# Mutations in a minibinder against a DUF1330 domain-containing protein

The target was a DUF1330 domain-containing protein from Actinomycetota.

Target sequence: MDIQQTEKIEEIEMSVYFVVQEQVNDQDGLERYMKAASASSLGRGRAIIVDNNVTAVEGDWHGSRLVVLEFDDDEAFREWYDSPEYQEALPLRLSSTDSRAVLAKGLR

Starting binder sequence: GETEEERRKRLENELNFNTVMFIEGSKAYPDKLKRLKKEKEELKKEKGGKLSEEEEKKYREAVEETFKDMEEDVKDFLKFLEEIRKKMQ

This is the structural model for those sequences.
Amino acid sequence: MDIQQTEKIEEIEMSVYFVVQEQVNDQDGLERYMKAASASSLGRGRAIIVDNNVTAVEGDWHGSRLVVLEFDDDEAFREWYDSPEYQEALPLRLSSTDSRAVLAKGLR
Amino acid sequence: GETEEERRKRLENELNFNTVMFIEGSKAYPDKLKRLKKEKEELKKEKGGKLSEEEEKKYREAVEETFKDMEEDVKDFLKFLEEIRKKMQ
């Protein structure tokens, strides 16, 4: 296959997923976070999963709340996550939960 | 500028995010009322089975405030829906 002749193939954009496992320690604080965070999206991402009572299938799963947000690419995620609006809300989440979060590549 | 496809996707994402946050925020109100009731019952046990009139009033006001907050969230979400509908026209 001639790599140079394929140089003009459009870049394939792959969605990225922000995956958060949460143990909720302060429900009122989490509610304040959700209200503060709702304005921060600015159309950059989509909520795919918000489950407050996940079922563990195997292993030691952290927390009972799972959130998955989808973004068009790494840049869209960074523009949201690093935005002044989200950064102002973030301490509410971090103080209200014991969370583990990753950014994962989607297949599309 | 923004293409029409980009605009439509942005509005769809905004609708999704705000709707999910409203639904999740609304689920919290029954839990908060349950916690208030449990806290009241625990304090009552600590005090020998009876709360003062001031303590009873405090819990009644917290319940009322919870309903008021719920009503305000509904009003805010309705306003958001009106705005997004206009933009999607």

All structures and binding outcomes described here were predicted computationally, and none was measured.

## Design 1: N13R and F17W

N13R and F17W left the modelled interaction about as strong as in the starting design. Binder R13 kept the asparagine's packing and its hydrogen bond to the target G43 backbone, and it formed a salt bridge with target D72 while binder K9 lost its own. The larger W17 added packing against target G45 and W80 and a hydrogen bond to the target S38 backbone, without net benefit. The starting sequence remained the working design.

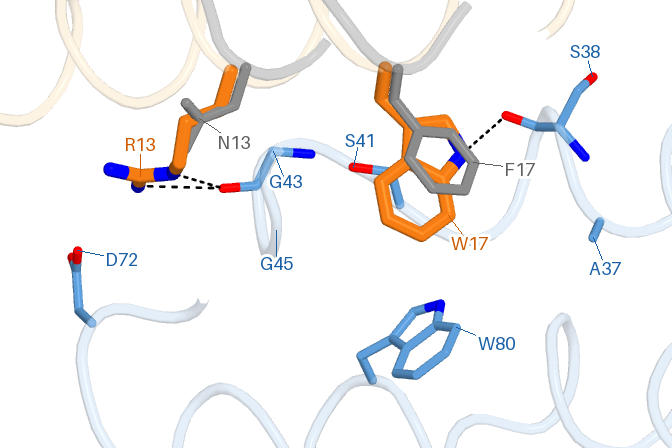
F17W and N13R, with old side chains in gray, new ones in orange, and target A37, S38, S41, G43, G45, D72 and W80 in blue. Here and below, any dashes link polar atoms that lie close in one sampled model; only those that persist from model to model count as bonds in the text.

## Design 2: R10T, N16M and K27N

The combination of R10T, N16M and K27N came out behind in the prediction and was dropped. Binder N16 had rested against target R46 and hydrogen-bonded to the target A47 backbone. Methionine lacks the side-chain amide, a possible cause, but the mutant could not be placed reliably and all three mutations remained suspects.

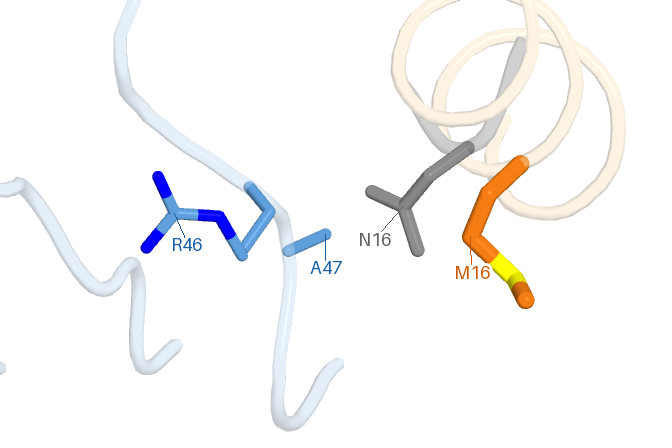
N16M beside target R46 and A47.

## Design 3: N13S and V20F

With N13S and V20F, the modelled interaction got weaker, and neither was kept. No dependable binding geometry emerged. Serine may have been too short to reach the target G43 backbone as binder N13 had, or phenylalanine too bulky for the place V20 occupied against target A47 and V50.

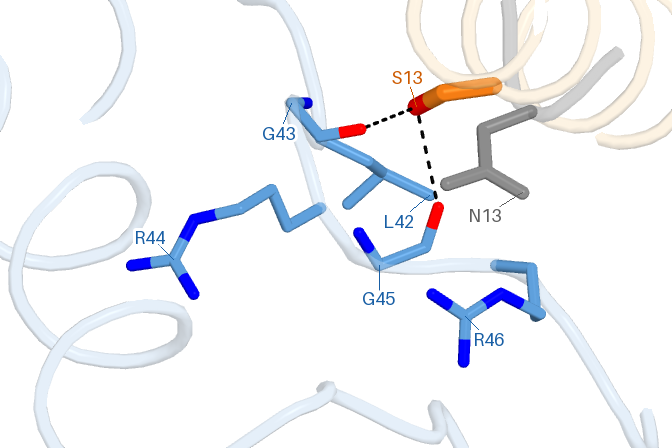
N13S beside target L42, G43, R44, G45 and R46.

## Design 4: K9A, R10M and K27R

K9A, R10M and K27R were together computed to be unfavorable and were discarded. Alanine could not preserve the salt bridge from binder K9 to target D72, and R10M removed another positive charge beside target G43. Either loss may have mattered, although the mutant's placement was too uncertain to tell.

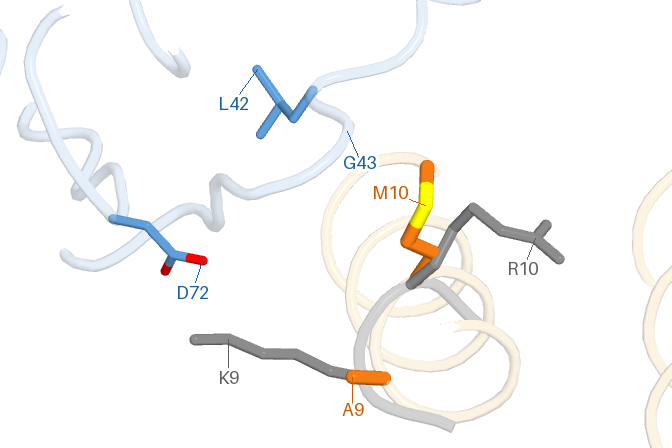
R10M and K9A with target L42, G43 and D72.

## Design 5: M21L

The modelled interface deteriorated with M21L alone, so methionine stayed. Binder M21 had lain against M34 and S38 on a target helix. Branched leucine may have fitted less readily than flexible methionine in this sequence background, but there was no trustworthy model of its contacts.

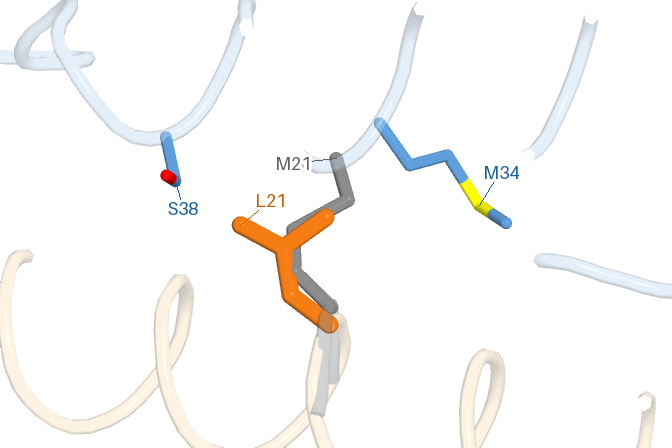
M21L with target M34 and S38.

## Design 6: K9Q, K27Q and K32S

K9Q, K27Q and K32S weakened the modelled interaction and were not retained. The binder lost three positive charges, including the partner of target D72 and a lysine that grazed target D28. Poorer charge complementarity was plausible, though the prediction did not settle on a binding mode.

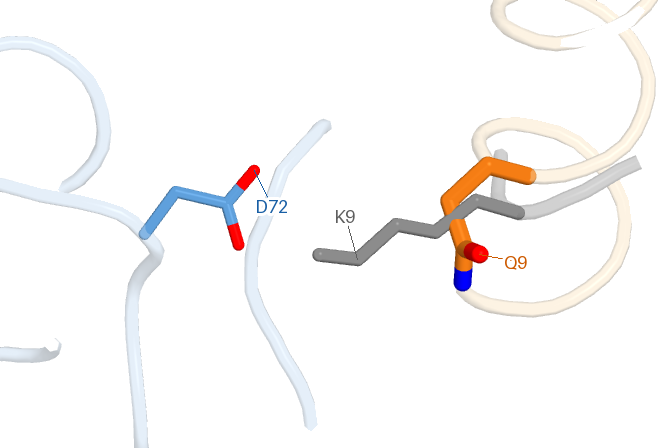
K9Q with target D72.

## Design 7: K9H, E14N and K27H

The design carrying K9H, E14N and K27H came out roughly level in the prediction. It replaced the lysine paired with target D72 and two residues that only brushed target G43 and N52. Its position on the target was uncertain, so contacts could not explain this tolerance. The working design was unchanged.

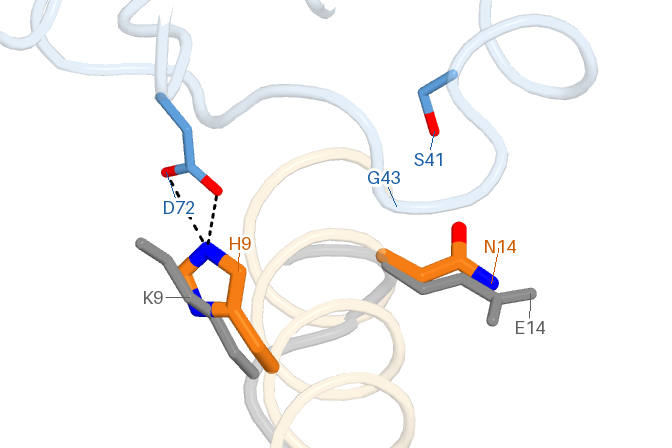
K9H and E14N with target S41, G43 and D72.

## Design 8: E14K and K32R

E14K and K32R made the modelled interaction stronger. Both original residues had made only marginal contact, whereas binder K14 packed against target loop residues L42 and G43, and binder R32 formed salt bridges with target D28 and E31. Arginine's broad guanidinium group probably suited those neighboring carboxylates.

Elsewhere, binder N13 gained a hydrogen bond to target R46, binder F17 reached target W80, and binder E72 paired with target K35. The two mutations' contributions could not be separated, and both entered the working design.

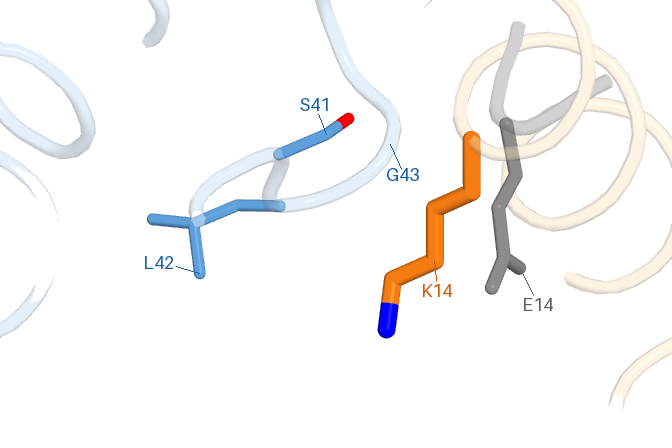
E14K with target S41, L42 and G43.

## Design 9: N16Y and E72D

N16Y with E72D fell far behind the working design in the prediction and was rejected. The complex was poorly defined. A bulky tyrosine may have disrupted the hydrogen bond from binder position 16 to the target A47 backbone, while the shorter aspartate may have failed to reach target K35.

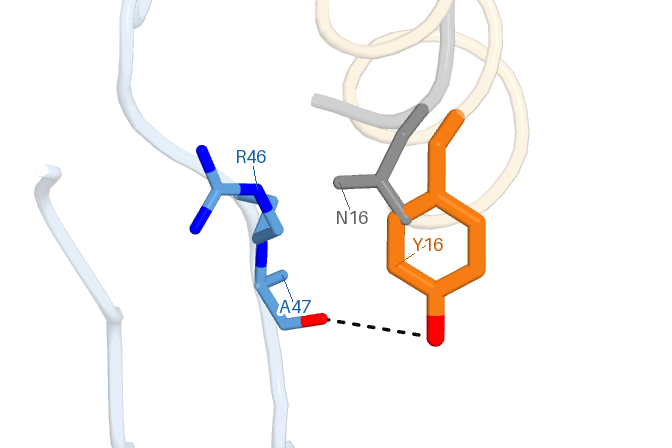
N16Y with target R46 and A47.

## Design 10: G25I

The modelled interface improved with G25I. Binder G25 had scarcely met target E31 and M34, whereas isoleucine packed against target M34 and K35. It probably filled vacant space with a hydrophobic group suited to methionine and the aliphatic stem of lysine, and replacing glycine may also have steadied the binder's first helix. Although binder F17 lost its contact with target W80, G25I was carried forward.

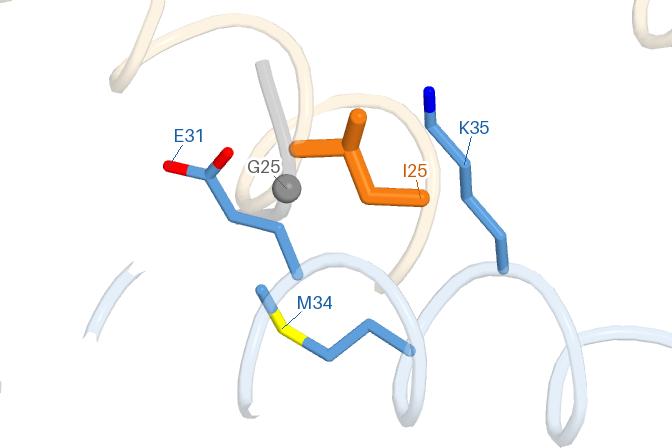
G25I with target E31, M34 and K35.

## Design 11: E24D and I25A

E24D and I25A were computed to be strongly unfavorable as a pair and were not adopted. Binder E24 had packed against target M34 and V50 and hydrogen-bonded to target N52, next to the packing supplied by I25. Shortening both side chains probably put these partners out of reach, but no reliable structure was available to confirm it.

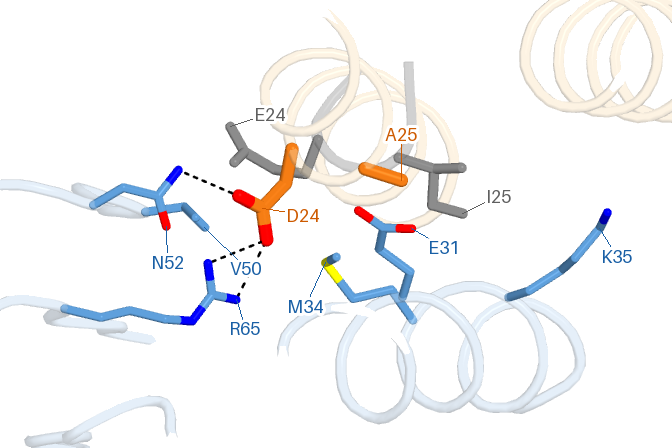
E24D and I25A with target E31, M34, K35, V50, N52 and R65.

## Design 12: K9D, R10S and M21D

After K9D, R10S and M21D, the modelled interaction became much weaker, and the set was dropped. The binder had no well-defined placement. Aspartate at position 9 could have repelled target D72, and at position 21 it would have brought a charge against hydrophobic target M34, where shedding water would be costly.

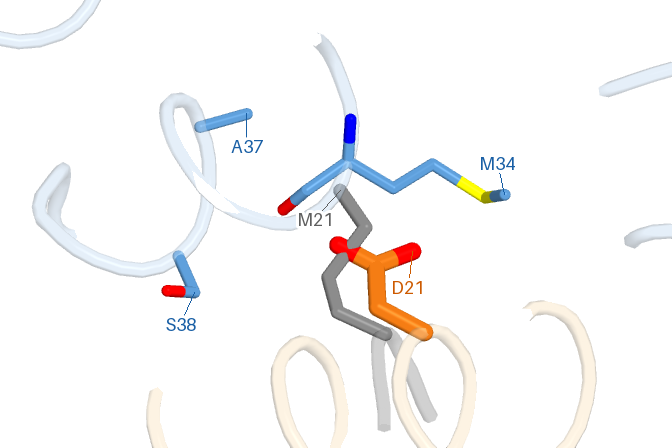
M21D with target M34, A37 and S38.

## Design 13: K79A

K79A was computed to be about neutral and was not taken up here. Neither lysine nor alanine at this site on the binder's second helix made a persistent target contact. Binder K14 lost its packing against target G43, as did binder F17 and M21 against target S38, but these indirect changes carried no evident cost.

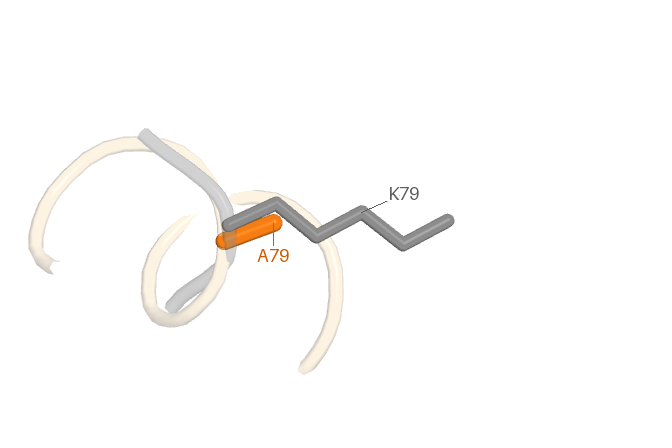
K79A, with no target residue close enough to be drawn.

## Design 14: N16V, I25A and D73N

The modelled interface deteriorated sharply with N16V, I25A and D73N, and the working design stood. The mutations removed the amide beside target A47, trimmed the side chain against target M34, and neutralized a salt-bridge partner of target K35. Any of these could have contributed, and the resulting arrangement was too uncertain to interpret.

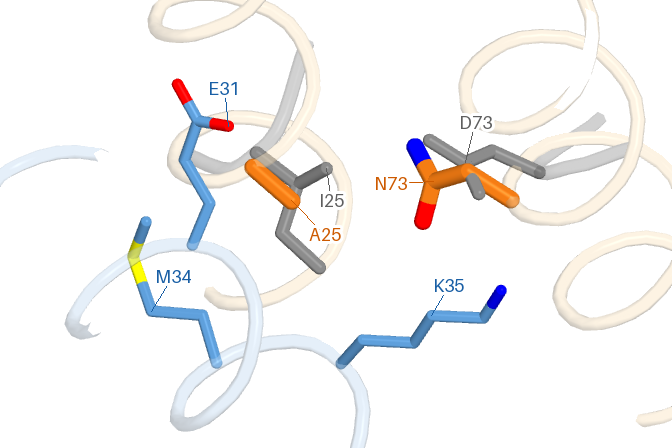
I25A and D73N with target E31, M34 and K35.

## Design 15: K9W

On its own, K9W came out far behind in the prediction, so lysine was retained. Binder K9 had formed a salt bridge with target D72 despite lying near the like charge of target R46. The mutant could not be positioned with confidence. Because a design containing H9 had been roughly neutral, tryptophan's bulk may have mattered in addition to the lost charge.

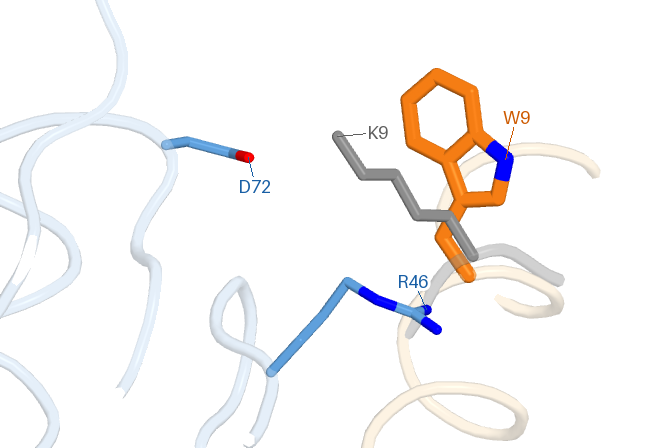
K9W with target R46 and D72.

## Design 16: Y29R, D76E and K79A

Y29R, D76E and K79A were jointly computed to be favorable. Binder Y29 had only skimmed target K35, whereas R29 formed a salt bridge with target E31. Binder E76, one methylene longer than the aspartate that had lacked a steady contact, paired with target K35. Binder R35 also gained packing against target Q27.

Since K79A alone had changed little, one or both new salt bridges probably accounted for the gain. All three mutations joined the working design.

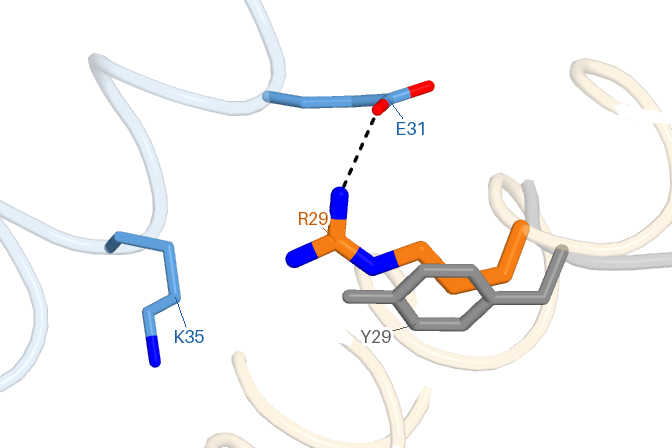
Y29R with target E31 and K35.

## Design 17: N16Y, N18S and M21L

N16Y, N18S and M21L greatly weakened the modelled interaction, and the combination was set aside. No credible complex emerged. Binder N18 had made only slight contact with target S38, A39 and S41, whereas N16 and M21 had been well engaged. Every design replacing N16 fared poorly, suggesting a role for its hydrogen bond to target A47, although N16 was never mutated alone.

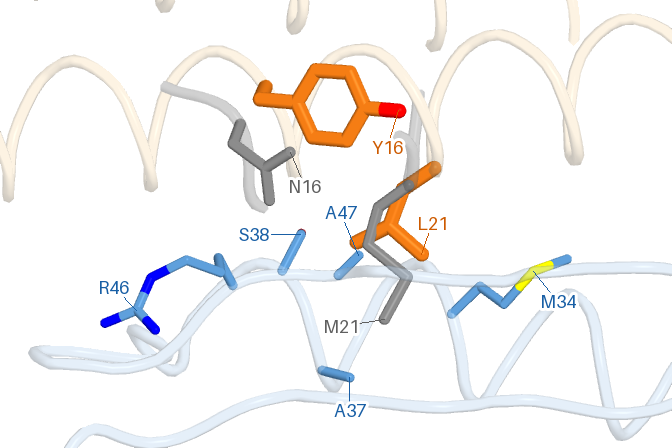
M21L and N16Y with target M34, A37, S38, R46 and A47.

## Design 18: M21L

M21L, made alone in the current working design, came out ahead in the prediction and was kept. Leucine preserved the packing against target M34 and S38 and added target A37. Binder R10 gained a salt bridge with target E79, binder N18 hydrogen-bonded to target S41, and binder F17 regained target W80 while losing target S38.

The same mutation had been computed to be unfavorable in design 5. The intervening mutations, perhaps including G25I one helical turn away, may have seated the helix so that leucine could fit.

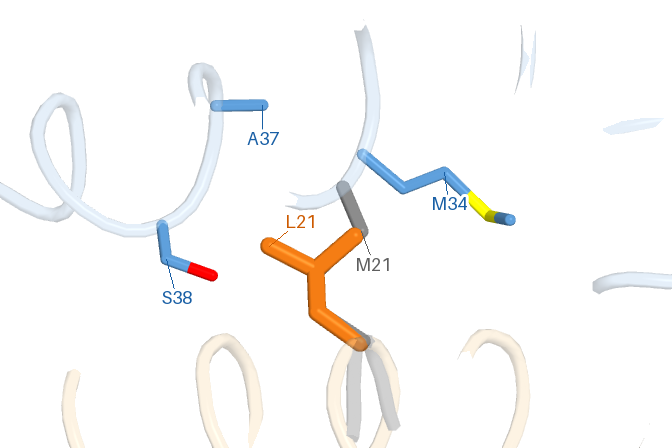
M21L with target M34, A37 and S38.

## The final design and what the predictions favored

Design 18 was the best overall and came out far ahead of the starting design in the prediction, with a confidently modelled interface. It carried E14K, M21L, G25I, Y29R, K32R, D76E and K79A.

Final binder sequence: GETEEERRKRLENKLNFNTVLFIEISKARPDRLKRLKKEKEELKKEKGGKLSEEEEKKYREAVEETFKDMEEDVKEFLAFLEEIRKKMQ

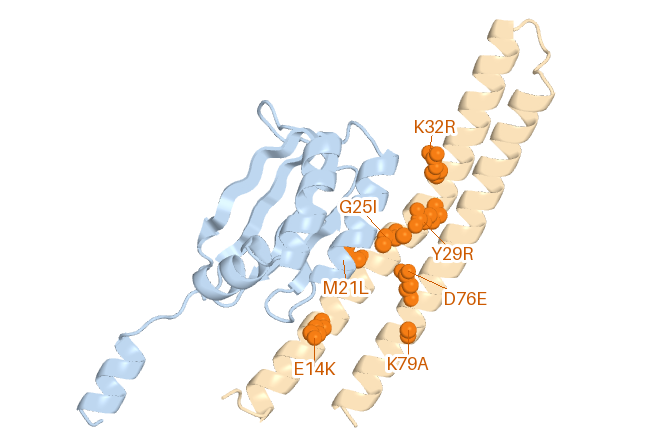
The final complex, with the target in pale blue, the binder in pale orange, and side chains that differ from the start as orange spheres.

The predictions favored a hydrophobic face on the binder's first helix, with F17 against target S41 and W80, V20 against target A47, and L21 and I25 around target M34. Isoleucine at position 25 helped as a single mutation, whereas leucine at position 21 helped only in the later background. Polar binder residues bordered this face: N13 and N16 hydrogen-bonded to the target backbone at G43 and A47, N18 to target S41, and E24 to target N52. Binder K14 lay against the target loop at S41 and L42.

Around this center, the models favored complementary charges. Binder K9 and R10 paired with target D72 and E79, binder R29 and R35 with the acidic patch formed by target D28 and E31, and binder D73 and E76 with target K35. The salt bridges first made by binder R32 did not persist in the final model.

The predictions argued against tryptophan at binder position 9. Less certainly, because the mutations came in groups, they also disfavored replacing N16, enlarging V20, placing an acid at position 21, and shortening the side chains at positions 13, 24 and 25.